# Learning what a SnoaL-like domain asks of a minibinder

The target is a SnoaL-like domain-containing protein, and the binder is an 85-residue minibinder.

Target sequence: MLTALIAALALSQSATAAQTAEAQVASVLDRLNQASSTADEATYFSLFAPDARFVGTDAGEHWTMAQFRAFAEPWFKKDSAWSFPATSRTITIAPIDCRCIAWFEEKLASASYGETRGSGVMRLTDDGWKIEQYVLSFAVPNDKADAVVAAIKGEPGPAH

Starting binder sequence: SEELERLAEEVIEEIADLILESTGAQFAVIILKDQAVEMGPKKAIKEFREAHYESPVYDLFTEENKKKLKELFDKAEKLLEEAEQ

A model of the two together, with the target as the first chain:
Amino acid sequence: MLTALIAALALSQSATAAQTAEAQVASVLDRLNQASSTADEATYFSLFAPDARFVGTDAGEHWTMAQFRAFAEPWFKKDSAWSFPATSRTITIAPIDCRCIAWFEEKLASASYGETRGSGVMRLTDDGWKIEQYVLSFAVPNDKADAVVAAIKGEPGPAH
Amino acid sequence: SEELERLAEEVIEEIADLILESTGAQFAVIILKDQAVEMGPKKAIKEFREAHYESPVYDLFTEENKKKLKELFDKAEKLLEEAEQ
């Protein structure tokens, strides 16, 4: 009985430790979505490392945190800044001794665009997991790829 | 009414075009269009106007596009008031 209790406790702690790393990363991503959904700017930006980058869907969108804050500020003055709930997620803890780097991919629901993708890299700090890069992208189905490429190639630039 | 909603949707598209021309910020376009779906284009336009004129995002707009944006909001306000009578 005591041996079974010790083994059960050890197994529980081991399973919790492994899921805790992935679960901690997932919790940060959930808190990120909750913070934007409730316009909690302080919490939202606290989840990014100071040197983090936001990478948007356009090739020219690569923002520092200062640029991202400037973009985000008017949205955060409302009851909700934006809401893109995750519908699926995959998290990988880097197989290095510190277990201090993670990468993730998640599918996001957009009311107007349907499905988009968030992906990126996180780093474990003394204050918990922080996002080092968040990449927002369109999830283009394979059977639509040629149409998308044709649209990109055929769209004229500005008149000058 | 359907006519009011169609007009408001046209205004959303014009605002999205101005955002892209001024900032290149596709994420802003996605947010605006999602809000137009979730709360309706009329409310999304009104809240965009109220939040953005004195924000750092407004500084990302060109001076020409700031003027166009103001004219667009003034036009939308008049049309929405007329349609509601």

Every structure here is a computed model, and whether each change helped or hurt binding is likewise a computational prediction that no experiment has checked.

## 1. V29Y + H52L

The first step joined two mutations, V29Y in helix 2 and H52L in helix 3, and the pair ranked lower than the starting design, which remained the working design. In the starting model, V29 made only marginal contact with the target's Y113, while H52 rested against P74 and W75. The double mutant could not be placed reliably on the target, so its new contacts are unknown. One possible reason is that tyrosine is much bulkier than valine, but the pair alone cannot say which mutation did the harm.

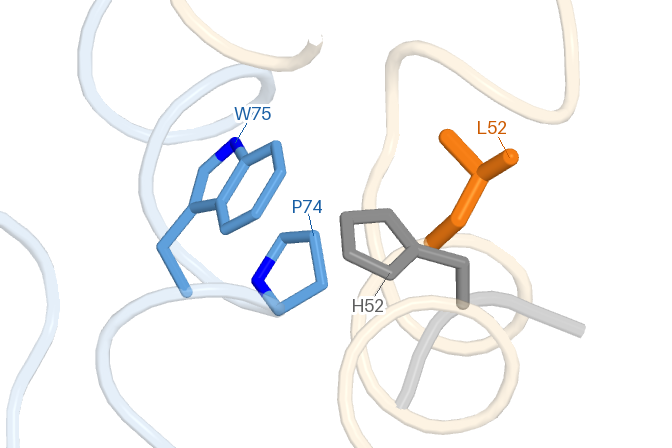
H52L, with the old side chain in gray, the new one in orange and the target's P74 and W75 in blue, the variant being laid onto the earlier design's pose. Here and below, any dashes link polar atoms that lie close in one sampled model; the description keeps to bonds found in a majority of the models.

## 2. E81D

E81D, in the binder's helix 5, was predicted to improve binding and became the working design. Neither the old glutamate nor the new aspartate had a steady contact with the target. The differences appeared elsewhere: the backbone of F27 now hydrogen-bonded to E61, and D34 gained a contact with F84 and a backbone hydrogen bond to S112, while Q26 lost its hydrogen bond to Y113. How a change so far from the interface would cause this is not clear from the contacts.

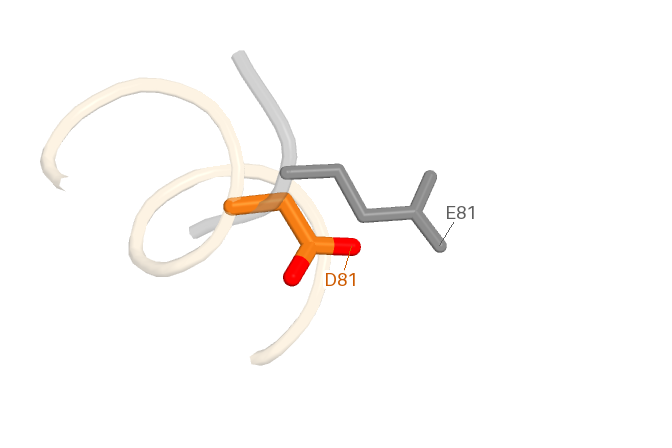
E81D, with the old binder laid onto the new pose; no target residue is close enough to be drawn.

## 3. I31W + Q35Y

Two helix 2 mutations, I31W and Q35Y, came together here, and the result was predicted to bind much worse, so the working design did not change. I31 had sat among the target's F71, W75, W82 and F84. Q35 had used its side chain to hydrogen-bond to K78 and to the backbone of A81. The variant had no trustworthy pose. Both replacements are large aromatics, and the likeliest problem is bulk where smaller side chains had fitted, though the two effects cannot be separated.

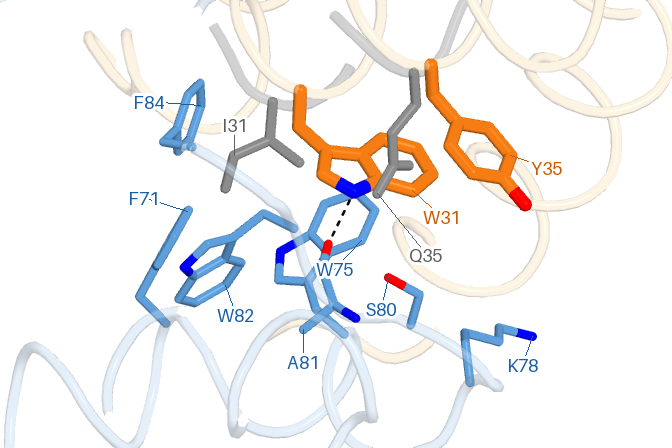
I31W and Q35Y, with the target's F71, W75, K78, S80, A81, W82 and F84.

## 4. V37K + E47D

V37K in helix 2 and E47D in helix 3 were tried as a pair, which underperformed the working design in silico and was not carried forward. V37 had touched A111 and S112, and E47 had lain against K78. The model offered no dependable position for either new residue. E47D keeps the negative charge, whereas V37K puts a charged side chain where a nonpolar one had met A111. That makes the lysine the likelier culprit, but this pair does not prove it.

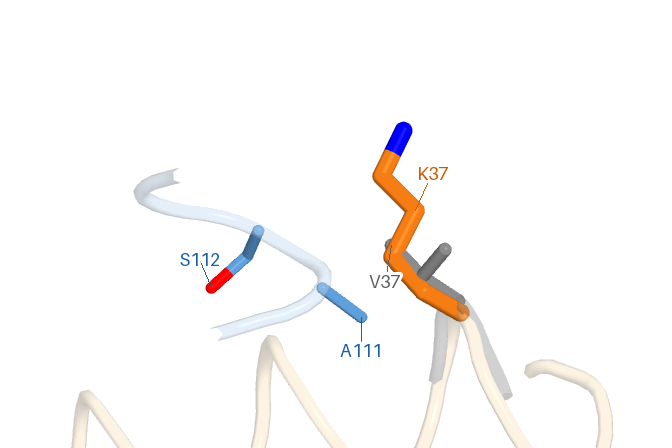
V37K, with the target's A111 and S112.

## 5. V37K + M39Q

V37K returned, this time with M39Q, also in helix 2, and the combination ranked far lower than the working design, which stayed in place. V37 had the same contacts with A111 and S112 as before, while M39 had no steady contact with the target. Again the variant's pose was too uncertain to read. Losing a nonpolar side chain beside A111 could again be part of the cause, but M39Q may have contributed in a way the contacts do not show.

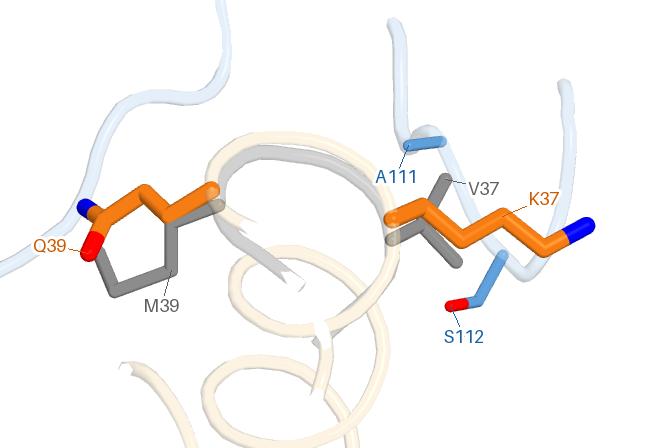
V37K, tried with M39Q, with the target's A111 and S112.

## 6. D34V + S55Y

D34V in helix 2 and S55Y in a loop were introduced together and were predicted to impair binding severely; the working design was kept. D34 was richly connected. Its side chain hydrogen-bonded to S110 and to the backbone of A111 and S112, its own backbone hydrogen-bonded to S112, and it also touched F84. S55 merely met P74. No confident arrangement emerged for the variant. Valine cannot make the side-chain hydrogen bonds of aspartate, which probably mattered, although S55Y was never separated from it.

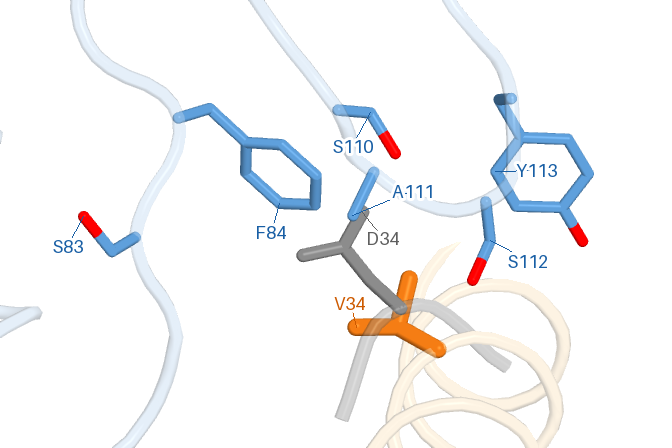
D34V, with the target's S83, F84, S110, A111, S112 and Y113.

## 7. I30M + Q35L

With I30M and Q35L, both in helix 2, the binder fell far below the working design in the predicted ranking, and neither mutation was retained. I30 had nestled against T57, F84, Y113 and F138, and Q35 had hydrogen-bonded through its side chain to K78 and the backbone of A81. The new contacts could not be resolved. Leucine, being nonpolar, cannot replace those hydrogen bonds, a plausible share of the loss; the part played by I30M is unknown.

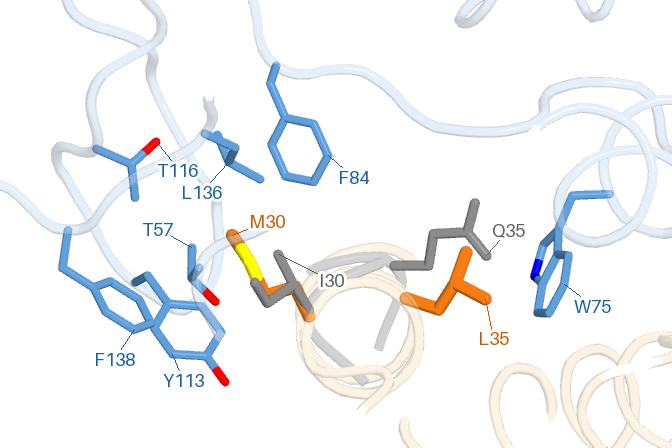
I30M and Q35L, with the target's T57, W75, F84, Y113, T116, L136 and F138.

## 8. E38L + H52F

E38L in helix 2 and H52F in helix 3 made up the next pair, predicted to bind much worse than the working design, which therefore stood. E38 had been in contact with A111, and H52 with P74 and W75. Where the new side chains would settle could not be modelled with confidence. Both replacements are nonpolar, yet the old contacts do not explain so large a drop, nor do they show which mutation was responsible.

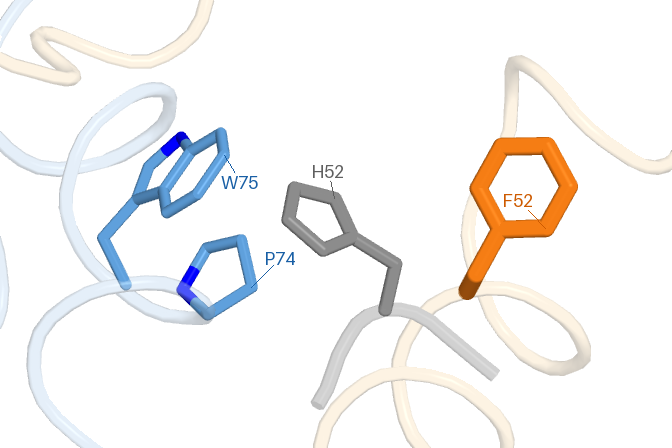
H52F, laid onto the earlier design's pose, with the target's P74 and W75.

## 9. A25M + D34R

This step combined A25M, in the loop before helix 2, with D34R inside that helix. The pair underperformed by a wide margin in silico, leaving the working design as it was. A25 had met W63 and F71, while D34 held its hydrogen bonds to S110, A111 and S112. The variant lacked a reliable pose. Arginine reverses the charge of aspartate and is much larger, so it probably could not take over that role; A25M may also have hurt.

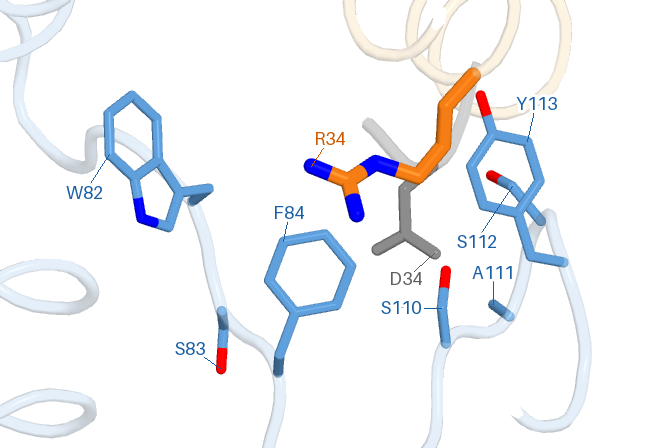
D34R, with the target's W82, S83, F84, S110, A111, S112 and Y113.

## 10. F27S + A51R

F27S in helix 2 and A51R in helix 3 were predicted to weaken binding greatly, and the working design went forward without them. F27 had been surrounded by F54, W63, F68, F71, W82, F84 and L136, with its backbone hydrogen-bonded to E61. A51 had touched P74 and K78. The variant's placement was not credible enough to interpret. Serine is small and polar, a poor substitute for phenylalanine among so many nonpolar and aromatic residues, while A51R brings a positive charge near K78. Either could have contributed.

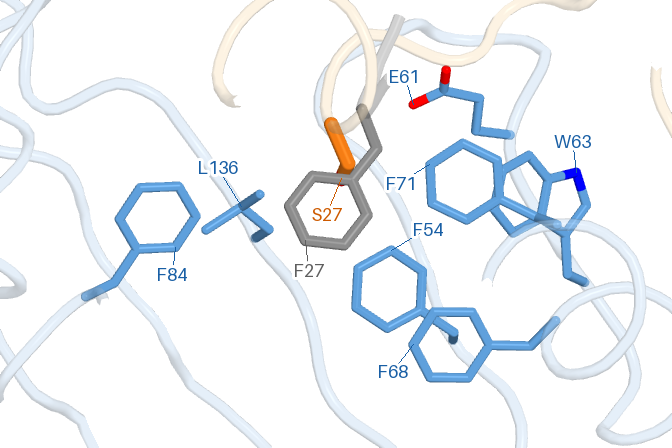
F27S, with the target's F54, E61, W63, F68, F71, F84 and L136.

## 11. F27V + D34Y

F27V and D34Y, both in helix 2, ranked far below the working design and were dropped. They altered two heavily connected positions at once: F27 in its aromatic surroundings, and D34 with its hydrogen bonds to S110, A111 and S112. No firm pose was obtained. Valine is smaller than phenylalanine and has no ring, and tyrosine lacks aspartate's charge, so both may have cost something, in proportions this step cannot reveal.

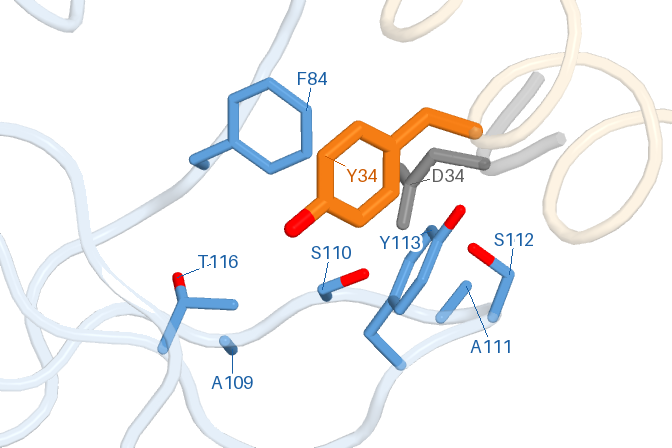
D34Y, laid onto the earlier design's pose, with the target's F84, A109, S110, A111, S112, Y113 and T116.

## 12. H52L

H52L, now tried alone in helix 3, outperformed the working design in silico and replaced it. Oddly, the new leucine did less at the interface than the histidine: contact with P74 vanished and only a marginal one with W75 survived. Elsewhere, Q26 hydrogen-bonded to Y113, E50 formed a salt bridge with K78 and A51 reached W75, while A25 lost W63 and F71, and I31 lost F84. The leucine's own contacts do not explain the gain. The result does shift suspicion for the first step's failure towards V29Y, though the background had since changed by E81D.

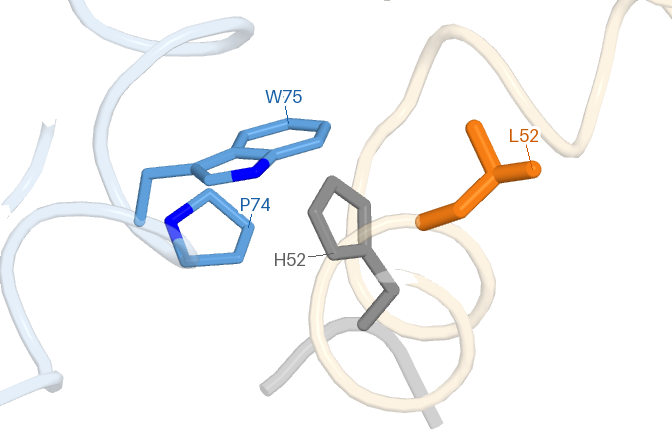
H52L, with the target's P74 and W75.

## 13. A25T + E47D

A25T, in the loop before helix 2, and E47D, in helix 3, were predicted together to bind better, and both were carried forward. A25 had only grazed E61 and W63; T25 settled against W63 and F71. E47 had made marginal contact with K78, and D47 made a fuller one. Threonine is slightly larger than alanine, which may help it reach the two aromatics, and aspartate keeps the negative charge near K78. The gain belongs to the pair, since neither was tested alone.

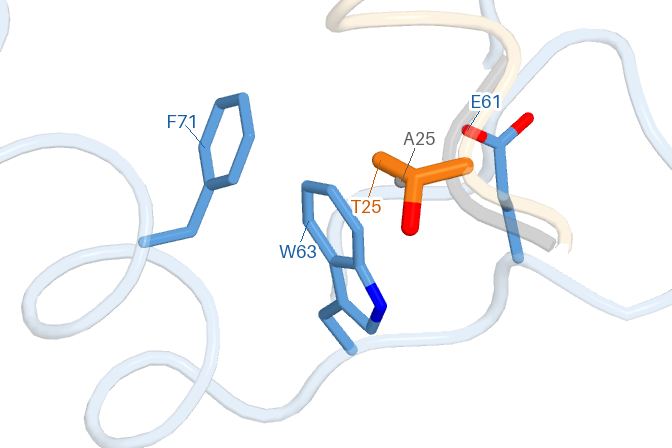
A25T, with the target's E61, W63 and F71.

## 14. A51V

A51V, in helix 3, ranked about level with the working design, so it was not adopted. A51 had touched P74 and W75; V51 kept both and added K78, while nearby S55 lost its contact with W75. The small gain and small loss may simply have offset each other.

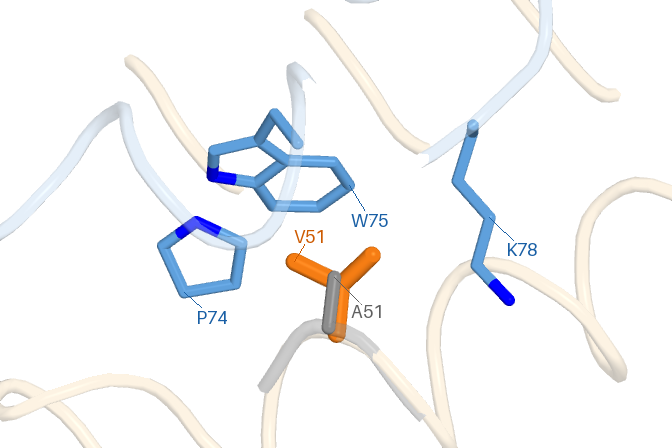
A51V, with the target's P74, W75 and K78.

## 15. F27I

F27I, a single mutation in helix 2, was predicted to bind worse, and F27 was kept. This time the pose was clear. I27 still met F54, W63 and F71, and its backbone still hydrogen-bonded to E61, but contacts with F68, W82, F84 and L136 were gone. Isoleucine is nonpolar but smaller than phenylalanine and not aromatic, which probably explains why it filled the site less well.

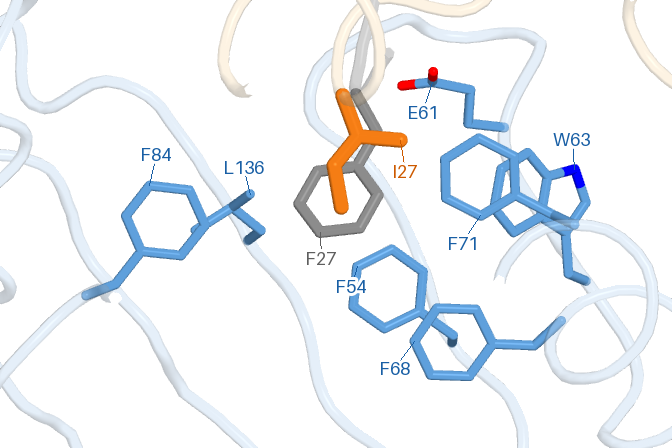
F27I, with the target's F54, E61, W63, F68, F71, F84 and L136.

## 16. F48H + V57I

F48H in helix 3 and V57I in helix 4 were predicted to improve binding as a pair, and became part of the working design. F48 had rested against W75; H48 kept that contact and added a hydrogen bond to it. V57 and I57 both met F71. Histidine is aromatic like phenylalanine but can also hydrogen-bond, a likely advantage here, though V57I may have shared in the gain.

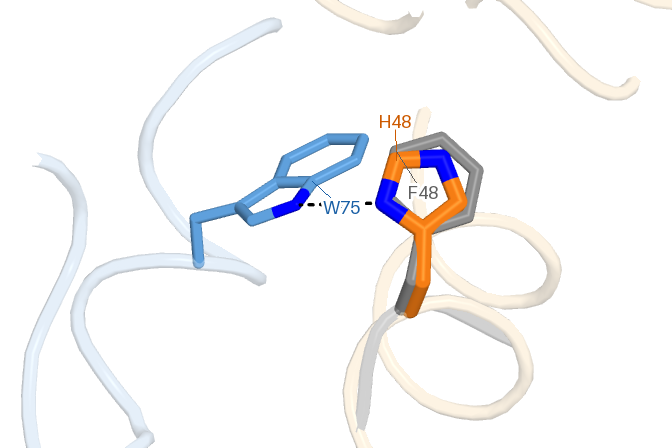
F48H, with the target's W75.

## The final design

The best design overall carries E81D, H52L, A25T, E47D, F48H and V57I, and is predicted to bind far better than the starting binder.

Final binder sequence: SEELERLAEEVIEEIADLILESTGTQFAVIILKDQAVEMGPKKAIKDHREALYESPIYDLFTEENKKKLKELFDKAEKLLDEAEQ

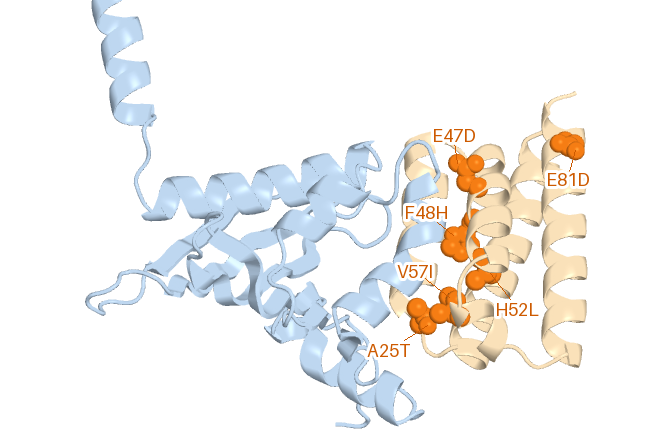
The whole final complex, with the target in pale blue, the binder in pale orange and the side chains that differ from the start as orange spheres.

## What this target wants from a binder

The predictions favor a helix that places a large aromatic side chain at position 27, among the target's F54, W63, F68, F71, W82, F84 and L136. Isoleucine alone was worse there, and serine and valine appeared only in pairs that failed badly. Nearby, I30 and I31 supply further nonpolar contact, and their replacements, tried only in pairs, did not help.

Position 34 seems to need aspartate, which hydrogen-bonds to S110, A111 and S112. Valine, arginine and tyrosine all coincided with large predicted losses, though always beside another mutation. Q35 hydrogen-bonds to the backbone of S80 and A81, and neither tyrosine nor leucine served in its place within the pairs tested. At position 37, a nonpolar residue beside A111 looks safer than lysine, which featured in two poor pairs.

Around W75, K77 and K78, the predictions favor H48 for W75 and acidic residues for the lysines: D47 and E50 near K78, and E54 near K77. Position 51 tolerated valine as well as alanine, while arginine appeared only in a failed pair. Leucine at 52 was favored for reasons its contacts do not reveal. Threonine at 25 suits W63 and F71, with its credit shared with D47.

What to avoid, on this evidence, is shrinking F27, replacing D34, or adding bulk or positive charge along helix 2 where it meets the target.